Side-chain replacements in a nanobody designed against ComGF

The target is the competence protein ComGF from Lactococcus.

Target sequence: MVIFALTKFLRTQFIFQSSNTDTDWQIFCEQMRAELQEDKLIKVEDNFLYVSGDKTIRYGFMGSDFRKTDGQGKGYQPMLYHLQSAKISENDKLVKITVNFQKGGTREFLYLFLEKNG

Starting nanobody, numbered sequentially rather than by an antibody scheme: EVQLQASGGGLVQAGGSLRLSCAASGRTSSINMMAWFRQAPGKEREFVTAIIPSRNYLSYTDSVKGRFTISRDNAKNTVYLEMNSLKPEDTAVYYCATTTLFSKNRYFSPDGDPYWGQGTQVTVSS

In silico complex, binder last:
Amino acid sequence: MVIFALTKFLRTQFIFQSSNTDTDWQIFCEQMRAELQEDKLIKVEDNFLYVSGDKTIRYGFMGSDFRKTDGQGKGYQPMLYHLQSAKISENDKLVKITVNFQKGGTREFLYLFLEKNG
Amino acid sequence: EVQLQASGGGLVQAGGSLRLSCAASGRTSSINMMAWFRQAPGKEREFVTAIIPSRNYLSYTDSVKGRFTISRDNAKNTVYLEMNSLKPEDTAVYYCATTTLFSKNRYFSPDGDPYWGQGTQVTVSS
């Protein structure tokens, strides 16, 4: 566990020196998994993901970034940049986030919200 | 600490222009992003635009795209908001804000604690 975490940290530091889309994508996925595992799914609606932690949080694509806001869209916490588009869908608690980078292609993130076995 | 000083507000007719400025001082080397928010009477503060130099990235809320331009001078401690084609619905107190590289101040999140300047009033008459 510690060795894998340290190895992943060192790879992330090396990639930051070269700055690329895959580095940003990897960090985004890690951050999303860490945040979502503490939350309950509320809904996916109008291309936004709503979750409940301490309060309602909304994730989604606006302008050219994928961002986190409160449930009413207030605040500004960009998580991915330079996007052409992003799509959020949900089926049976399986959330899929597909992003298309302006340069660098398409990436998919999948997350299954568990009821009690989380 | 980061201190912010916003200026340039005023009264302007619809269709007019204004330029807001925001000077940062203090621990400016830790600044992550600089942004403008606005608060109309009876409404909550809303995001308008941000500049993130390390990402070479500018962000605009949809209602101001094509009319507002955020920029940063070569001194890197001052940002500007050039506002063109102003509409009465742009009337608000405009707040300059920053985040830092420290984790609790990194974003304008619901649980974040960014640095805020004093507001400057923009009034657009019809």
């Amino acid at each position: 566990m510690v060795i894998f975490a340290l190895t992943k940290f060192l790879r992330t530091q090396f990639i930051f020196q070269s700055s690329n889309t895959d580095t940003d994508w990897q960090i985004f996925c890690e951050q999303m998994r860490a945040e979502l595992q503490e939350d309950k799914l509320i809904k996916v609606e109008d291309n936004f993901l709503y979750v409940s932690g301490d309060k309602t949080i909304r994730y989604g694509f606006m302008g050219s970034d994928f961002r986190k806001t409160d449930g009413q869209g207030k605040g500004y916490q960009p998580m991915l940049y330079h996007l052409q588009s992003a799509k959020i869908s949900e089926n049976d608690k399986l959330v899929k986030i597909t992003v298309n980078f302006q340069k660098g292609g398409t990436r998919e993130f999948l997350y299954l919200f568990l009821e009690k076995n989380g | 600490e980061v201190q912010l000083q916003a200026s340039g507000g005023g009264l302007v007719q619809a269709g007019g222009s204004l330029r807001l400025s925001c000077a940062a001082s203090g621990r400016t080397s830790s600044i992550n992003m600089m942004a403008w928010f606005r608060q109309a009477p009876g409404k909550e503060r809303e995001f308008v635009t941000a500049i993130i130099p390390s990402r070479n990235y500018l962000s605009y809320t949809d209602s101001v795209k094509g009319r507002f331009t955020i920029s940063r001078d070569n001194a890197k401690n001052t940002v500007y908001l050039e506002m063109n084609s102003l509409k009465p619905e742009d009337t608000a107190v405009y707040y300059c804000a920053t985040t830092t590289l420290f984790s609790k101040n990194r974003y304008f999140s619901p649980d974040g604690d960014p640095y805020w300047g004093q507001g400057t009033q923009v009034t657009v008459s019809s």

All structures and effects on binding described here are computed predictions, not measurements.

Trial 1 gives the binder tryptophan in place of Ile52 and lysine in place of Ser59, both in CDR2, and leucine in place of Phe108 in CDR3. Ile52 rests on target Tyr81, Ser59 hydrogen-bonds to target Asp65, Arg67 and Tyr76, and Phe108 meets that same Tyr76 through packing and a backbone hydrogen bond. The variant is far inferior by the score, and the starting design remains the reference, the best design so far. In a shifted pose, Trp52 spreads across target Tyr76, Pro78 and Tyr81, Leu108 keeps only the backbone bond, and Lys59 loses the serine's hydrogen bonds and lies near target Arg67. Charge repulsion and crowding are plausible causes, but the replacements cannot be judged separately.

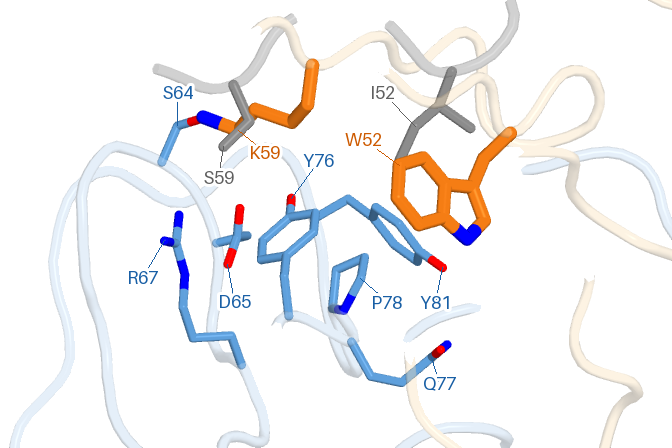
Lysine in place of Ser59 and tryptophan in place of Ile52, with old side chains gray, new ones orange and target residues, including Arg67, Tyr76 and Tyr81, blue. In every panel, a dashed line is a polar contact in that particular model; only those that persist from model to model count as bonds in the text.

Trial 2 puts glutamine in place of Tyr57, a CDR2 residue that lies against target Ser64, Asp65, Tyr81 and His82 and hydrogen-bonds to the first two. Predicted binding is greatly reduced. The variant cannot be placed reliably on the target, perhaps because a flexible amide cannot cover the surface that the aromatic ring does.

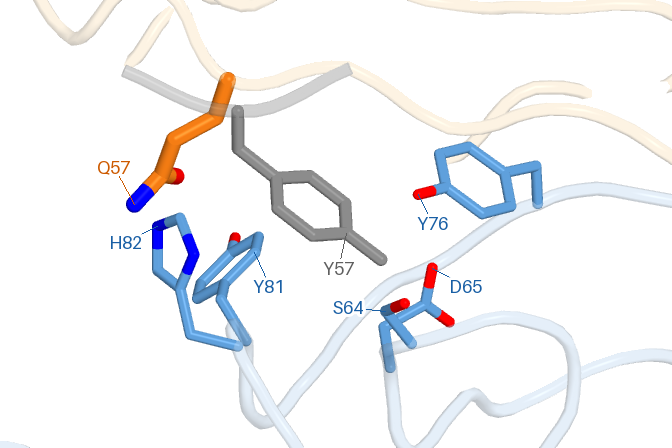
Glutamine in place of Tyr57, beside target Ser64, Asp65, Tyr81 and His82.

Trial 3 tests tyrosine in place of Phe102, a CDR3 residue with no lasting target contact. The calculation rates the two designs about equally, and the reference is kept. The pose shifts and binder Ile52 reaches target Pro78, but the added hydroxyl finds no steady partner.

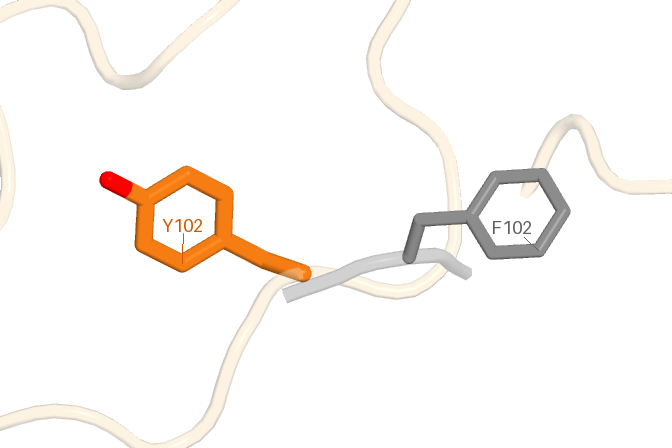
Tyrosine in place of Phe102, with no target residue near enough to draw.

Trial 4 combines glutamate in place of Ala50 in CDR2 with arginine in place of Tyr107 and alanine in place of Pro110 in CDR3. Ala50 touches target Tyr76, Tyr107 lies on target Gln77 and Pro78, and Pro110 meets target Asp70. The combination is strongly disfavored by the calculation. No dependable pose emerges; charges at two packing positions may be costly, although no single replacement can be blamed.

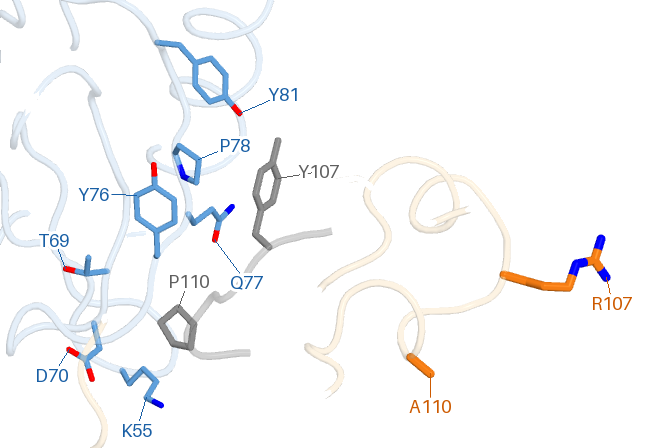
Arginine in place of Tyr107 and alanine in place of Pro110, near target Asp70, Gln77 and Pro78.

Trial 5 introduces proline in place of Arg106, which sits in CDR3 without consistently touching the target. The modelled interaction gets stronger, and this variant becomes the reference. Pro106 has no steady partner either, so contacts do not explain the gain; an effect on the loop's shape is one possibility.

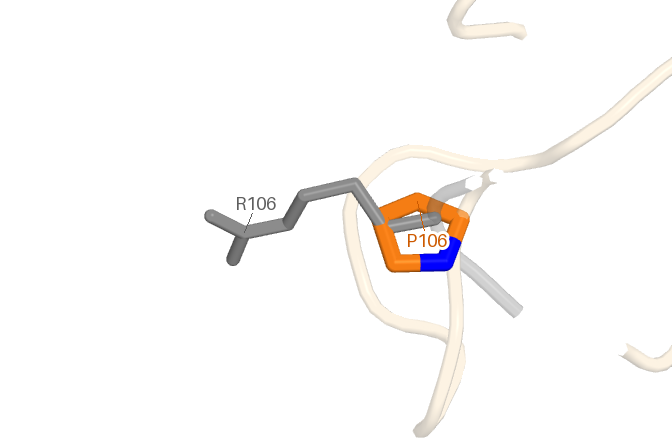
Proline in place of Arg106, with no target residue close enough to show.

Trial 6 again puts tyrosine in place of Phe102, which still lacks a steady contact in the new reference. Predicted binding is essentially unchanged, and the replacement is not kept. The pose shifts without bringing Tyr102 into regular contact with the target.

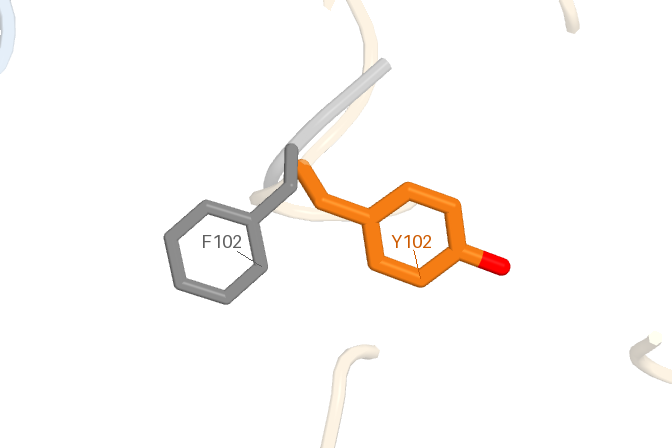
Tyrosine in place of Phe102, with no target residue within drawing distance.

Trial 7 puts arginine in place of Ile52, the CDR2 residue resting on target Tyr81. The modelled interaction gets much weaker. There is no reliable pose to inspect, but a long, charged side chain is probably a poor substitute for a compact hydrophobic one against this ring.

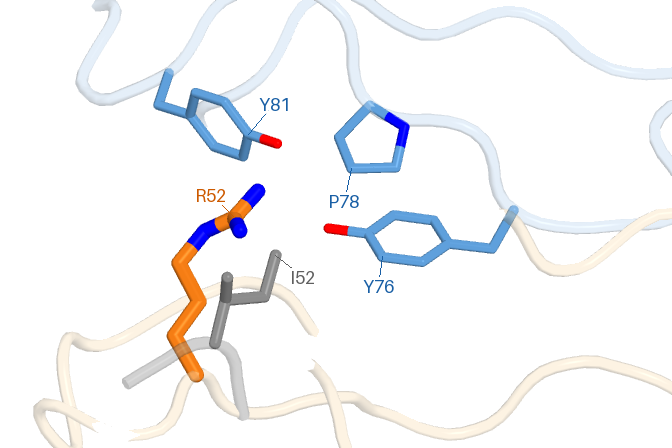
Arginine in place of Ile52, near target Tyr76, Pro78 and Tyr81.

Trial 8 tests serine in place of Pro110 in CDR3, which only grazes target Lys55 in the reference. The variant is far inferior by the score. It adopts a different pose, with no lasting contact for Ser110. So slight a lost contact hardly explains the result, which suggests that the proline's constrained backbone helps shape the loop.

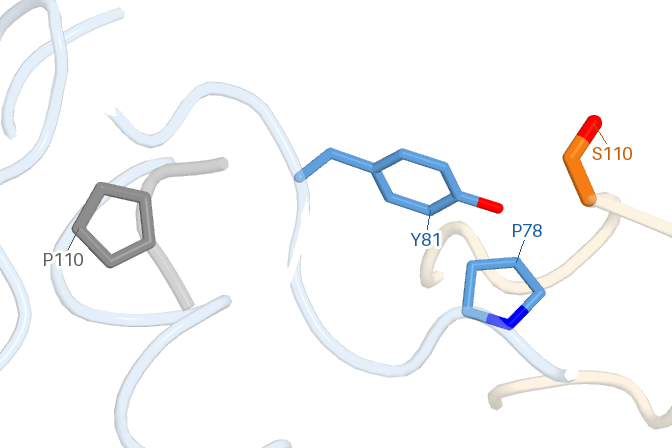
Serine in place of Pro110, with target Pro78 and Tyr81.

Trial 9 gives the binder threonine in place of Tyr57, isoleucine in place of Tyr107 and glycine in place of Pro110. Tyr57 covers target Ser64, Asp65, Tyr81 and His82, Tyr107 contacts target Gln77 and Pro78, and Pro110 brushes target Lys55. Predicted binding is sharply reduced. No trustworthy pose is found, and although the effects are not separable, the loss agrees with the single replacements at binder positions 57 and 110.

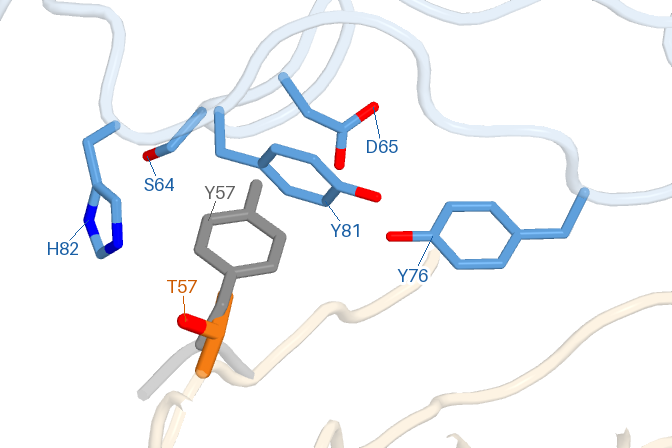
Threonine in place of Tyr57, beside target Ser64, Asp65, Tyr81 and His82.

Trial 10 makes three CDR3 replacements: arginine in place of Thr99, tyrosine in place of Phe102 and asparagine in place of Pro106. None of the old residues steadily touches the target. The variant is favored by the calculation and becomes the reference. In a shifted pose, Arg99 hydrogen-bonds to target Gln77, Tyr81 and the Pro78 backbone. Tyr102 settles against target Gln31, Glu35, Gln77 and Met79, with hydrogen bonds to target Glu35 and Lys68, and the Asn106 backbone bonds to target Gln77.

Elsewhere, binder framework residue Phe37 reaches target Gly75 and Tyr76, while binder Ser59 loses its bond to target Arg67 and binder Phe108 its backbone bond to target Tyr76. Because Tyr102 alone makes no difference, its new contacts probably depend on one or both accompanying replacements.

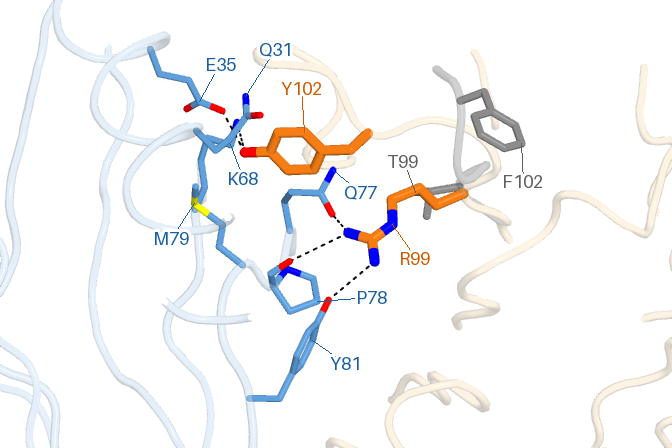
Tyrosine in place of Phe102 and arginine in place of Thr99, among target Gln31, Glu35, Lys68, Gln77 and Tyr81.

Trial 11 puts proline in place of binder Arg99, which bonds to target Gln77, Pro78 and Tyr81. The modelled interaction gets weaker. Pro99, lacking a hydrogen-bond donor, makes no steady contact, and binder Tyr102 loses its packing against target Gln31 and its bond to target Glu35. Position 99 may therefore help seat the tyrosine.

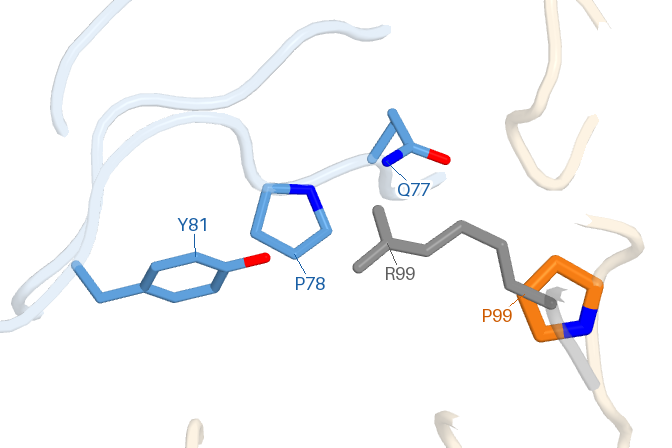
Proline in place of Arg99, near target Gln77, Pro78 and Tyr81.

Trial 12 combines tryptophan in place of Ser59 in CDR2 with valine in place of Tyr107 and aspartate in place of Ser109 in CDR3. Ser59 hydrogen-bonds to target Tyr76, and Ser109 lightly touches target Asp70. Tyr107 now lies along target Lys68, Thr69 and Asp70 and shares a backbone hydrogen bond with target Tyr76. The calculation strongly disfavors this variant. No pose can be assigned with confidence; added bulk at 59, lost aromatic packing at 107 and a negative charge near target Asp70 could each contribute.

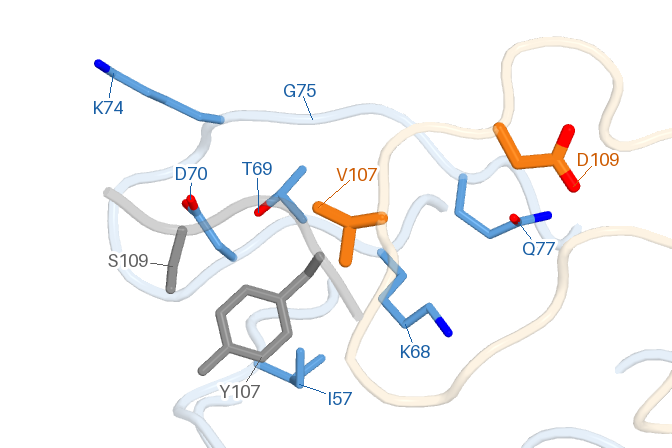
Valine in place of Tyr107 and aspartate in place of Ser109, near target Lys68, Thr69 and Asp70.

Trial 13 tests valine in place of binder Arg99, the hydrogen-bond partner of target Gln77, Pro78 and Tyr81. Predicted binding is greatly reduced. The variant has no reliable pose, plausibly because a short, nonpolar side chain cannot supply those bonds, though this does not explain why valine fares worse than proline.

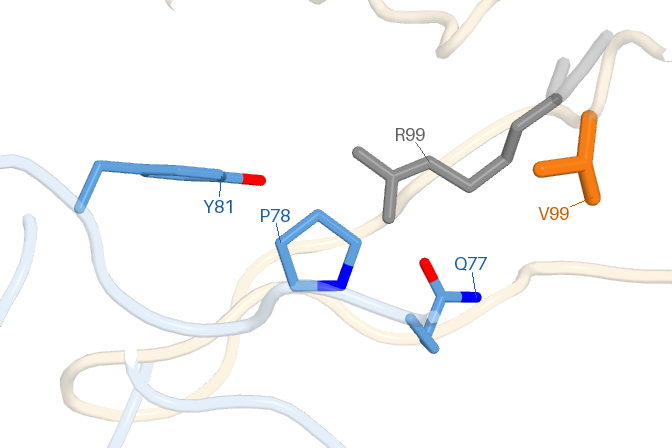
Valine in place of Arg99, with target Gln77, Pro78 and Tyr81.

Trial 14 restores phenylalanine in place of binder Tyr102, which packs against the target around Gln31 and Met79 and hydrogen-bonds to its Glu35 and Lys68. The variant is inferior by the score. Phe102 holds no steady contact, and binder Arg99 loses its bonds to target Pro78 and Tyr81. Only the hydroxyl has been removed, so in this background it appears to anchor the ring and support the neighboring contacts.

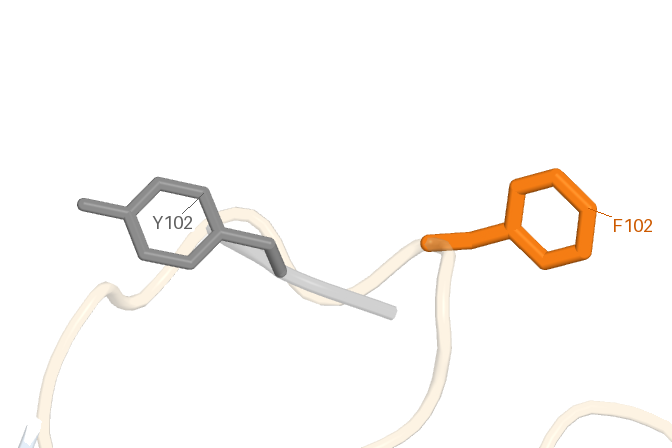
Phenylalanine in place of Tyr102, with no target residue near enough to draw.

Trial 15 gives the binder valine in place of Ile52, aspartate in place of Asn56 and aspartate in place of Asn106. Ile52 rests on target Pro78 and Tyr81, Asn56 skims target His82, and the Asn106 backbone bonds to target Gln77. Predicted binding is about the same, and the reference stays. Val52 still meets target Tyr81, both aspartates make only marginal contact, and binder Arg99 loses its bonds to target Pro78 and Tyr81. The smaller hydrophobic residue seems adequate, and the new charges are probably peripheral enough to be tolerated.

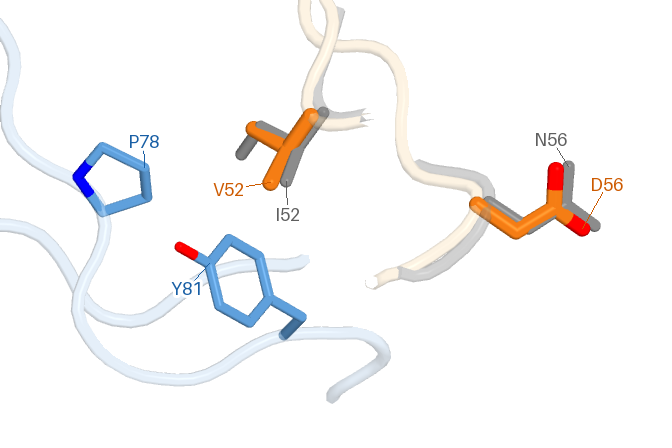
Valine in place of Ile52 and aspartate in place of Asn56, with target Pro78 and Tyr81.

Trial 16 puts glutamine in place of binder Arg99, again bonded to target Gln77, Pro78 and Tyr81. The variant is comparable by the score and is not carried forward. Gln99 keeps only the hydrogen bond to target Gln77. Taken with proline and valine, this suggests that a long polar side chain reaching that residue matters more than positive charge.

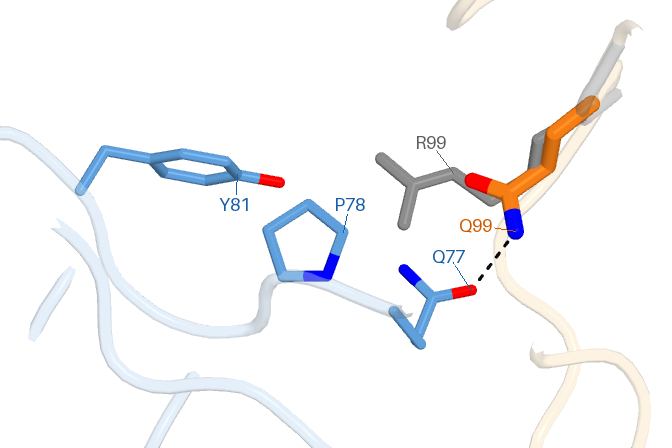
Glutamine in place of Arg99, near target Gln77, Pro78 and Tyr81.

The best design overall is that of trial 10, which differs from the start by Arg99, Tyr102 and Asn106. Its predicted binding is improved over the starting design, and its interface is modelled with confidence.

Final sequence: EVQLQASGGGLVQAGGSLRLSCAASGRTSSINMMAWFRQAPGKEREFVTAIIPSRNYLSYTDSVKGRFTISRDNAKNTVYLEMNSLKPEDTAVYYCATRTLYSKNNYFSPDGDPYWGQGTQVTVSS

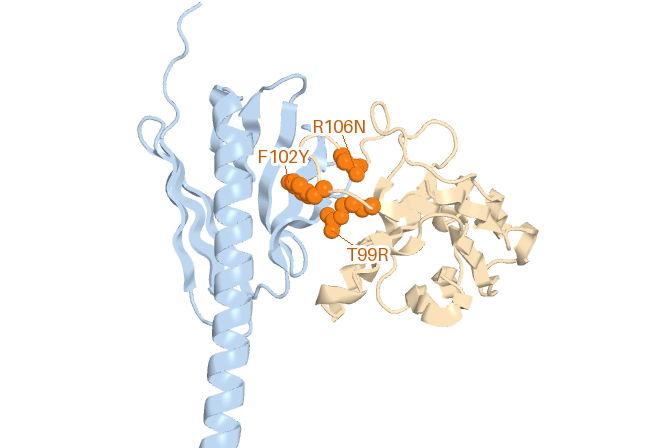
The whole final complex, with the target pale blue, the binder pale orange and side chains that differ from the start as orange spheres.

The predictions favor a binder that covers the target stretch from Tyr76 to Tyr81 with nonpolar side chains and flanks it with hydrogen bonds. Binder Met33, Phe37, Phe47 and Ala50 gather around target Tyr76, and binder Arg55 and Lys104 form salt bridges with target Asp24 and Asp39, respectively, although none of these is tested alone. The better-supported preferences in the binder are a compact hydrophobic residue at 52, tyrosine at 57, proline at 110, and a long hydrogen-bonding residue at 99, either arginine or glutamine, together with tyrosine at 102.

The predictions disfavor arginine at 52, glutamine at 57, proline or valine at 99, serine at 110, and loss of the hydroxyl at 102 once it engages the target. They also lean toward keeping small residues at binder positions 50 and 59 and tyrosine at 107, and toward avoiding like charges beside target Arg67 and Asp70, though that evidence comes only from combined replacements.